# Design review: a minibinder against adenine phosphoribosyltransferase

A loop tyrosine, next in sequence to a glutamate, was the most distinctive residue of this site on adenine phosphoribosyltransferase from Kluyveromyces lactis. The binder was a 92-residue protein of four helices. Nothing here was measured: the structures and all effects on binding came from a prediction model and are best read as plausible estimates.

Target sequence: MSITEYATELKGALRQYPNFPQEGILFEDFLPIFRDPQLFKKLIESFKLHLQEKFTGKKIDYVIGLEARGFLFGPALALALDAGFVPVRKQGKLAGEVVHAVYAKEYGEDVFEIQADSIPEHSNVVIVDDIIATGGSAKAAGDLALQLNANILEFCFVMELDFLKGTQKLQAPSFTLLSGQEEALSK

Starting binder: SLVDELEATRNEVKALARIAHGDGDEDAKREATKKMLKALERAAELLRKIDEKAYNEFQVYMRAINQYGPGEELFEAALKFIRLFIERKRNQ

In the starting model, the target's Tyr107 and Glu106 lay against binder helices 1 and 4, and binder Glu73 hydrogen-bonded to target Thr134 and Ser137. Helix 3 covered a nonpolar patch around target Phe163 and paired its backbone with target Leu26 and Glu28. Each design below was made from, and compared with, the best one up to that point, called the working design.

1. E72P and E76D, both in helix 4, together increased predicted affinity greatly. Glu72 had formed salt bridges with target Lys90 and Lys105 but sat near the like charge of Asp110; proline gave these up, and its backbone hydrogen-bonded to target Tyr107. The shorter Asp76 kept the bond to the target's Glu106 backbone and added one to Tyr103. Binder Arg18 gained a bond to the Tyr107 backbone, while binder Tyr68 lost one to target Gln181. A closer fit to the loop may explain the gain, though neither mutation was tested alone. Both were carried forward.

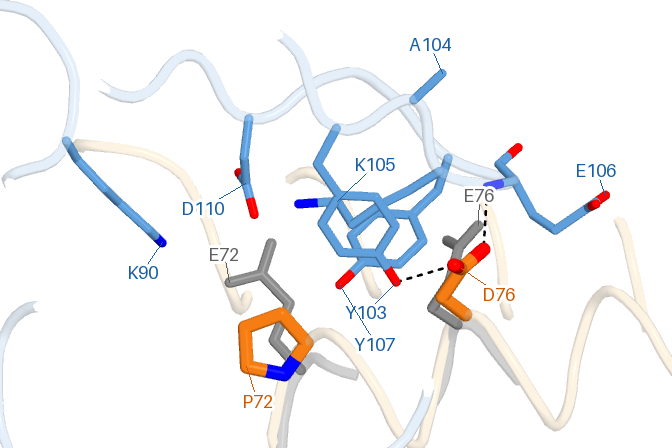
E72P and E76D near target Tyr103, Lys105, Glu106 and Tyr107, with old side chains in gray, new ones in orange and target residues in blue. The close-ups each come from a single predicted structure, whose polar contacts are dashed; the discussion ignores those that don't recur across predictions.

2. Predicted affinity decreased with R18F in helix 1 and L37N in helix 2. Arg18 had rested on target Tyr107 and bonded to its backbone, whereas phenylalanine, which has no side-chain donor, only grazed it. Asn37 lost the leucine's contact with target Gln22, and binder Asn66 came away from target Ile25. Either mutation could have been responsible, and neither was kept.

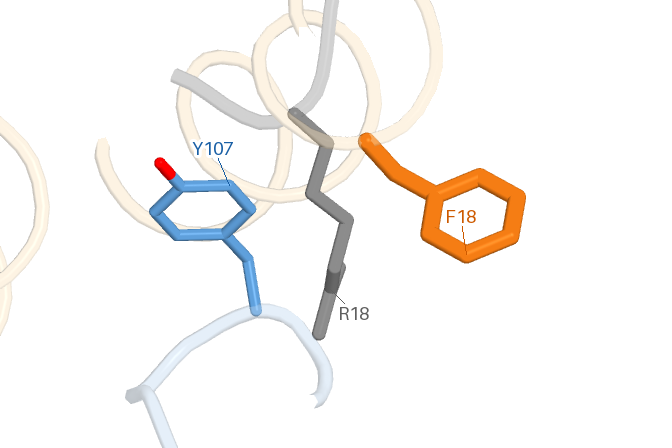
R18F beside target Tyr107.

3. A77Q, in helix 4, caused a large decrease in predicted affinity. Alanine had scarcely reached target Thr134 and Leu164, while glutamine lay against both. The added contact was no benefit, perhaps because a long polar side chain was crowded there or buried its amide without a partner. Alanine stayed.

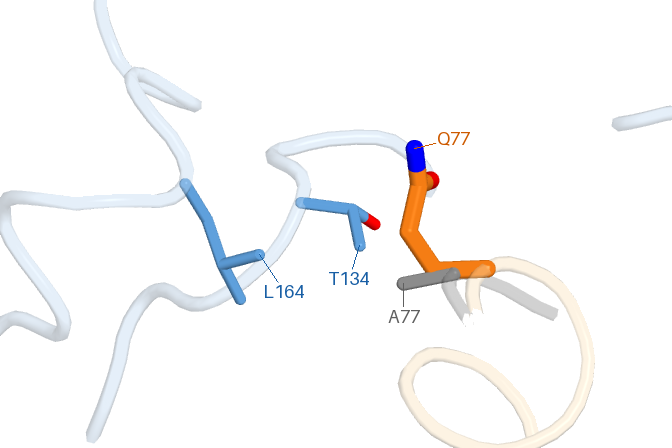
A77Q with target Thr134 and Leu164.

4. H21F, in helix 1, left predicted affinity about the same. Histidine had both leaned on target Tyr107 and hydrogen-bonded to it, and phenylalanine preserved only the packing. The bond therefore seemed dispensable when another ring took the place. The working design retained histidine.

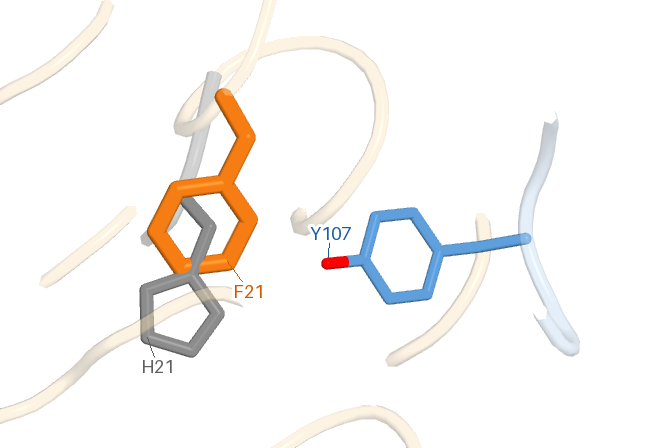
H21F next to target Tyr107.

5. With F75I in helix 4, predicted affinity increased. Phenylalanine had made only glancing contact with target Tyr107, whereas isoleucine settled against it. A smaller, aliphatic side chain may have been easier to accommodate beside the tyrosine than a rigid ring. This became the working design, now carrying E72P, F75I and E76D.

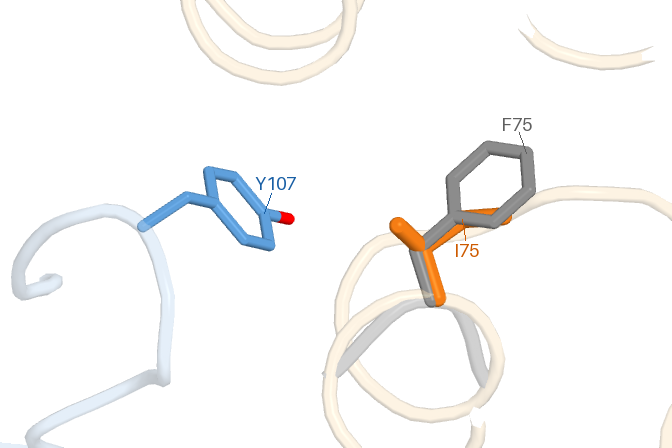
F75I alongside target Tyr107.

6. Pairing Y61T in helix 3 with R83E in helix 4 decreased predicted affinity sharply. Tyr61 had covered target Phe163 and Leu164, but threonine only brushed the patch. Glu83 replaced a salt bridge to target Glu106 with a nearby like charge. Binder Glu73 also lost contacts with target Tyr103 and Thr134, though it gained a bond to the Ala133 backbone. Lost packing and charge repulsion were both plausible causes, and the pair was dropped.

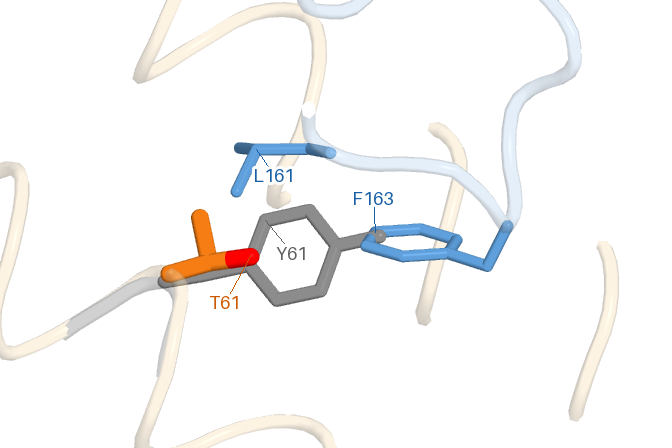
Y61T near target Leu161 and Phe163, with the old binder laid onto the new pose.

7. Q67R, in helix 3, made no appreciable difference to predicted affinity. Arginine kept the backbone-to-backbone bond with target Glu28 and the contact with Leu185. The glutamine's additional hydrogen bond to Glu28 gave way to packing, and binder Tyr68 picked up a bond to that glutamate. The backbone pairing probably mattered more than the choice between these side chains. Gln67 remained.

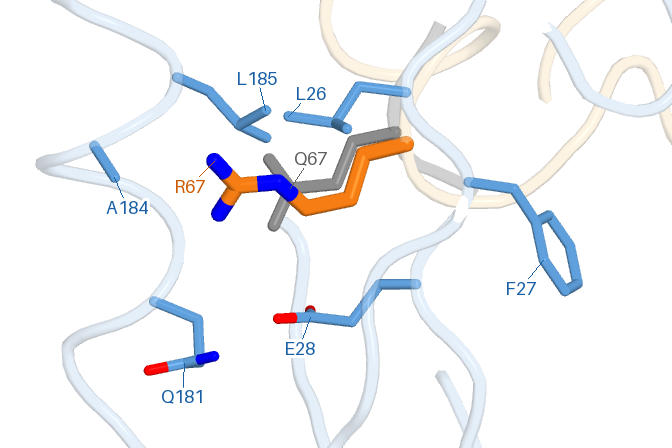
Q67R among target Leu26, Phe27, Glu28, Gln181 and Leu185.

8. A large decrease in predicted affinity followed A17L in helix 1. Leucine touched target Tyr107 as alanine had, but binder His21 lost both its packing and its hydrogen bond there, and binder Glu73 lost packing against target Thr134. New contacts from binder Asp76 and Ala77 did not compensate. The extra bulk likely disturbed how the tyrosine sat against helix 1, and alanine was retained.

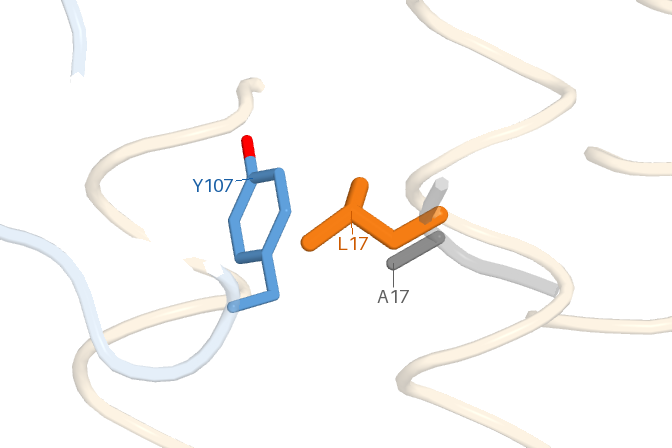
A17L beside target Tyr107.

9. K14F in helix 1, combined with A64Y in helix 3, decreased predicted affinity. Phe14 kept the lysine's contact with target Tyr107 and added Glu106. Ala64 had sat against target Phe163 and Leu185, whereas tyrosine reached Phe27, Met159 and Leu161. The binder shifted, bringing its Gln59 and Val60 onto target Pro21 and taking its Tyr68 off Leu161. The large ring at position 64 may have forced the move, but its effect was not isolated. Both mutations were set aside.

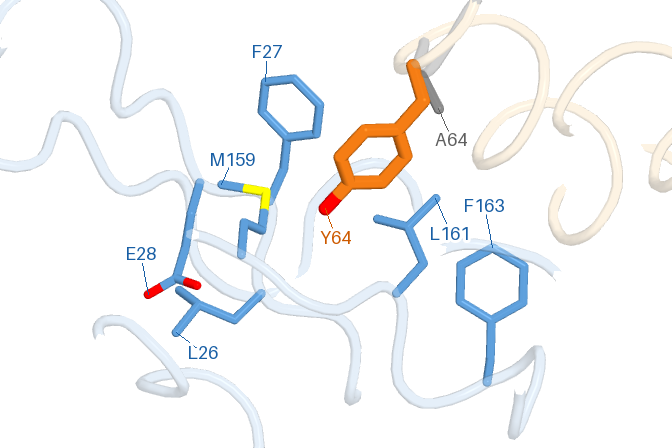
A64Y near target Phe27, Met159, Leu161 and Phe163, with the old binder superimposed on the new pose.

10. Predicted affinity held roughly steady with I75A in helix 4. Alanine gave up nearly all of the isoleucine's contact with target Tyr107 at no evident cost. This suggested that the gain in design 5 owed more to removing phenylalanine than to the packing that isoleucine supplied. Ile75 stayed in the working design.

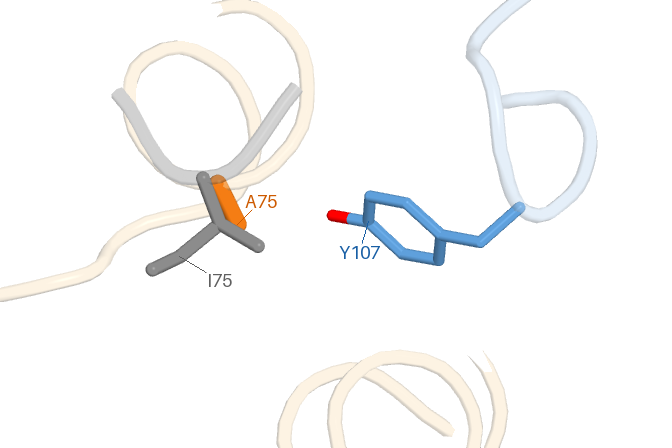
I75A with target Tyr107.

11. N66E, in helix 3, was about neutral for predicted affinity. Like asparagine, glutamate lay against target Ile25 and paired its backbone with Leu26. It added packing against Leu26 and a backbone bond to target Phe27, and binder Tyr68 came to touch target Glu28. The contacts did not explain why these additions brought no gain. The mutation was not adopted.

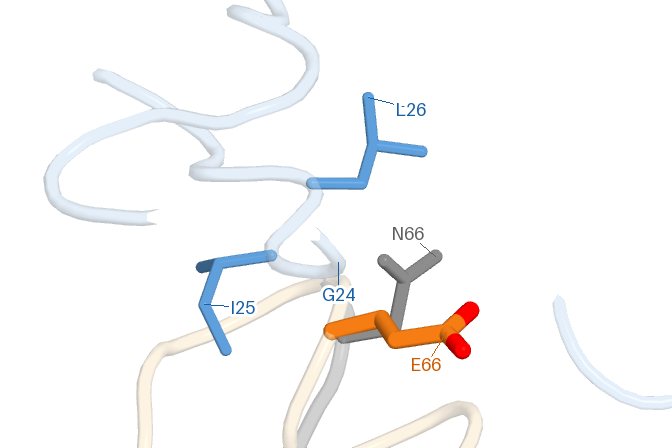
N66E by target Gly24, Ile25 and Leu26.

12. E73Y and A77M, both in helix 4, produced a steep decrease in predicted affinity. Glu73 had bonded to the backbone of target Thr134, Gly135 and Ser137 and to the threonine and serine hydroxyls, an arrangement well suited to a carboxylate. Tyrosine lost this network and bonded to target Asp110 instead. Met77 pressed on Thr134, which alanine had hardly reached, and binder Tyr61 left target Phe163. Since a larger residue at position 77 had already fared poorly, both mutations may have contributed. Neither was kept.

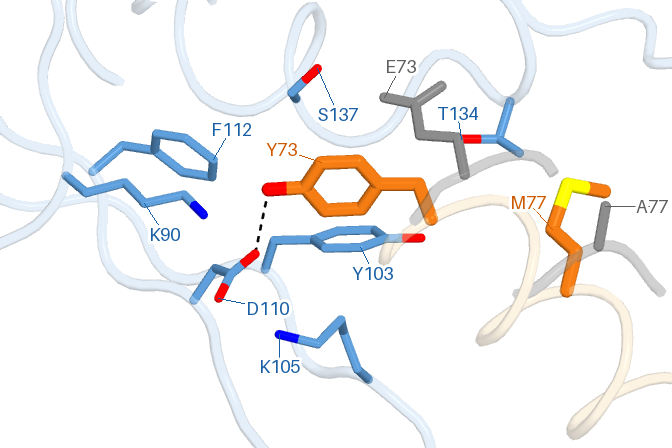
E73Y and A77M amid target Tyr103, Lys105, Asp110, Thr134 and Ser137.

13. When N66I in helix 3 was joined by L79K in helix 4, predicted affinity decreased greatly. No reliable pose emerged, so the new contacts could not be read. Previously, Asn66 had met target Ile25 and Leu26, and Leu79 had lain against target Glu106 and Tyr107. A charge in place of that leucine, or a branched residue at the backbone pairing, might have been disruptive, but both ideas were conjecture. The working design stood.

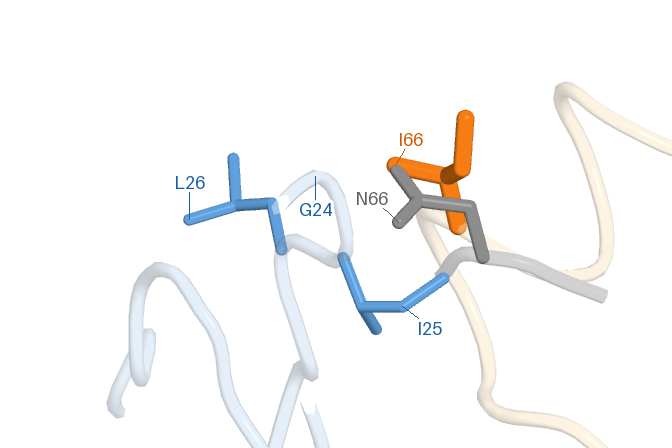
N66I with target Gly24, Ile25 and Leu26.

14. R10K, in helix 1, left predicted affinity essentially unchanged. Arginine had formed a salt bridge with target Glu106, while lysine made no lasting contact with the target. That bridge appeared to add little, possibly because binder Arg83 also paired with the glutamate and lysine preserved the positive charge. Arg10 was retained.

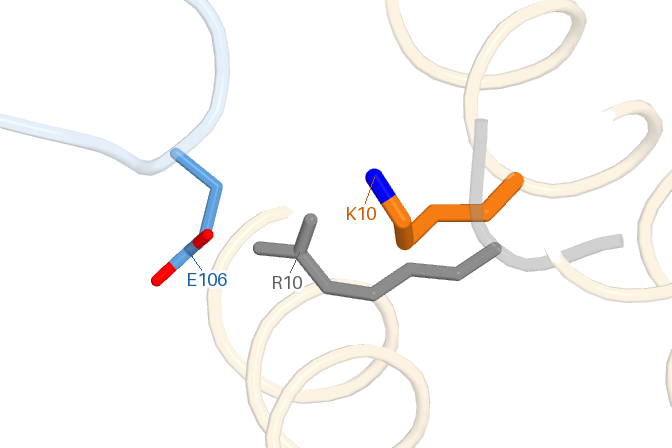
R10K near target Glu106.

15. There was no clear change in predicted affinity with R63L in helix 3. The arginine's hydrogen bond to the backbone of target Leu185 disappeared, and leucine found no stable partner. A bond so near the end of the target chain may have been worth little against competing water. The mutation was not carried forward.

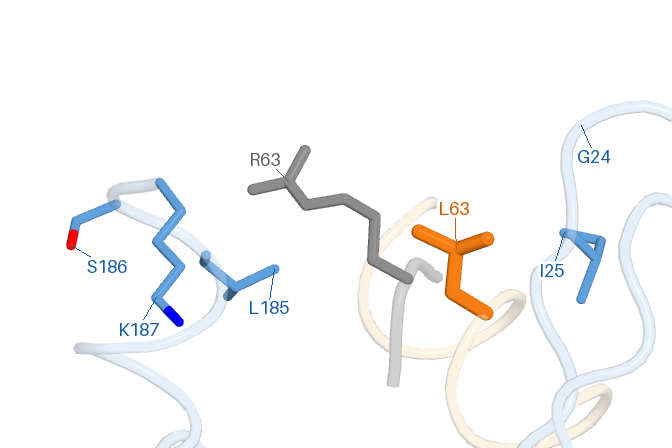
R63L with target Gly24, Ile25, Leu185, Ser186 and Lys187.

16. N66M, in helix 3, gave about the same predicted affinity as the working design. Methionine stayed against target Ile25 but lost the backbone bond to Leu26. Together with N66E, this implied that gaining or losing a backbone bond here mattered little, at least while the Ile25 contact persisted. Asparagine remained.

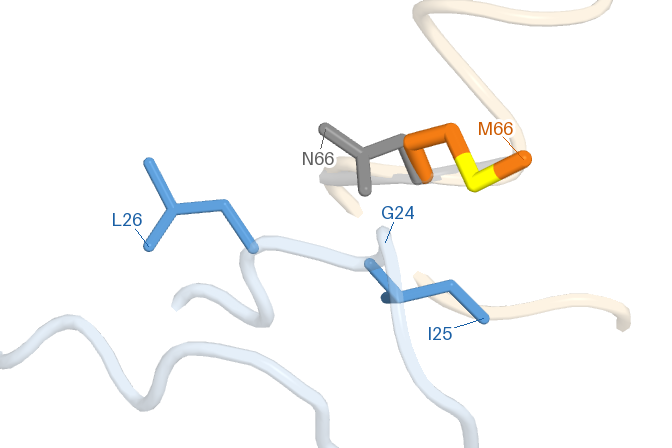
N66M beside target Gly24, Ile25 and Leu26.

17. R83Y, in helix 4, decreased predicted affinity. Arginine had lain along target Glu106 and formed a salt bridge with it, whereas tyrosine held no consistent contact. This single mutation pointed to a useful charge pair and suggested that R83E accounted for some of the loss in design 6. Arg83 was kept.

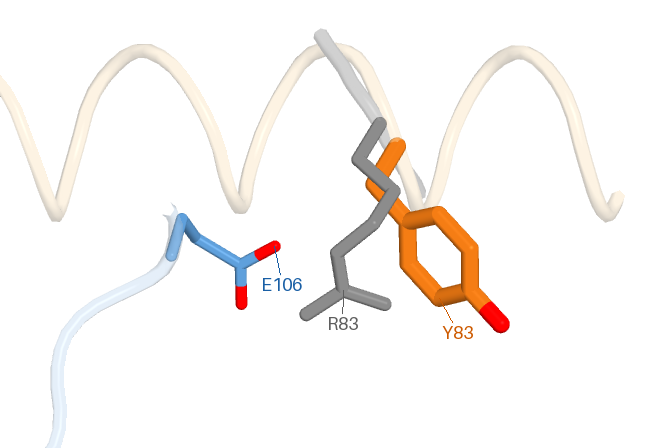
R83Y next to target Glu106.

18. With H21F in helix 1 and E73A in helix 4, predicted affinity decreased by a wide margin. Phe21 again kept its packing against target Tyr107 without the hydrogen bond. Ala73 lost the glutamate's whole network and merely skimmed target Ala133 and Thr134. Binder Tyr68 and Ile75 also parted from target Ile131 and Tyr107, respectively. Because H21F alone had been neutral in design 4, E73A was the likely cause. The pair was discarded.

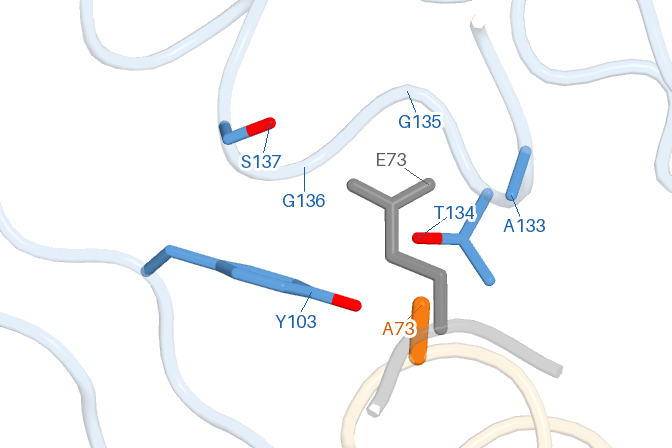
E73A with target Tyr103 and the stretch from Ala133 to Ser137.

The best overall was design 5, which carried E72P, F75I and E76D. Its predicted affinity was far higher than that of the starting binder, and its interface was modelled with confidence.

Final binder: SLVDELEATRNEVKALARIAHGDGDEDAKREATKKMLKALERAAELLRKIDEKAYNEFQVYMRAINQYGPGPELIDAALKFIRLFIERKRNQ

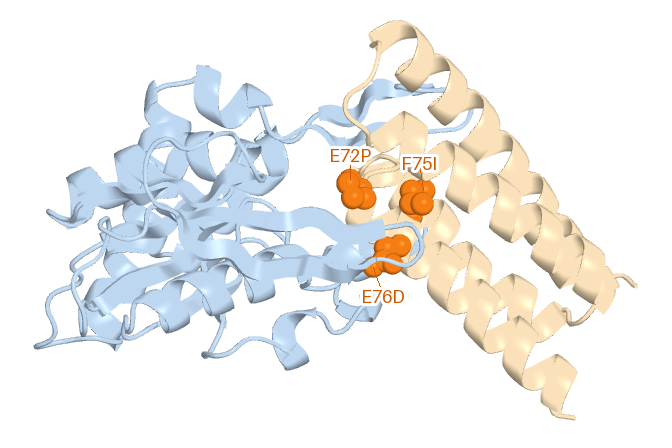
The whole final complex, with the target in pale blue, the binder in pale orange and side chains that differ from the start as orange spheres.

Taken together, the predictions favored a glutamate at binder position 73, accepting hydrogen bonds from target Thr134, Gly135 and Ser137. Around target Tyr107 they favored a small residue at 17, a ring such as histidine or phenylalanine at 21, and isoleucine or alanine over phenylalanine at 75. Binder Pro72 and Asp76 were favored as a pair, and binder Arg83 as the partner of target Glu106. The case for binder Arg18 and Leu79 on that loop, Leu37 on target Gln22, and an aromatic Tyr61 with a small Ala64 on target Phe163 rested on double mutations and was less certain.

Binder positions 10, 63, 66 and 67 tolerated the single mutations tried, so their original side chains appeared less important. The predictions argued against bulk at 17 and 77, and possibly at 64, and against removing either the carboxylate at 73 or the positive charge at 83.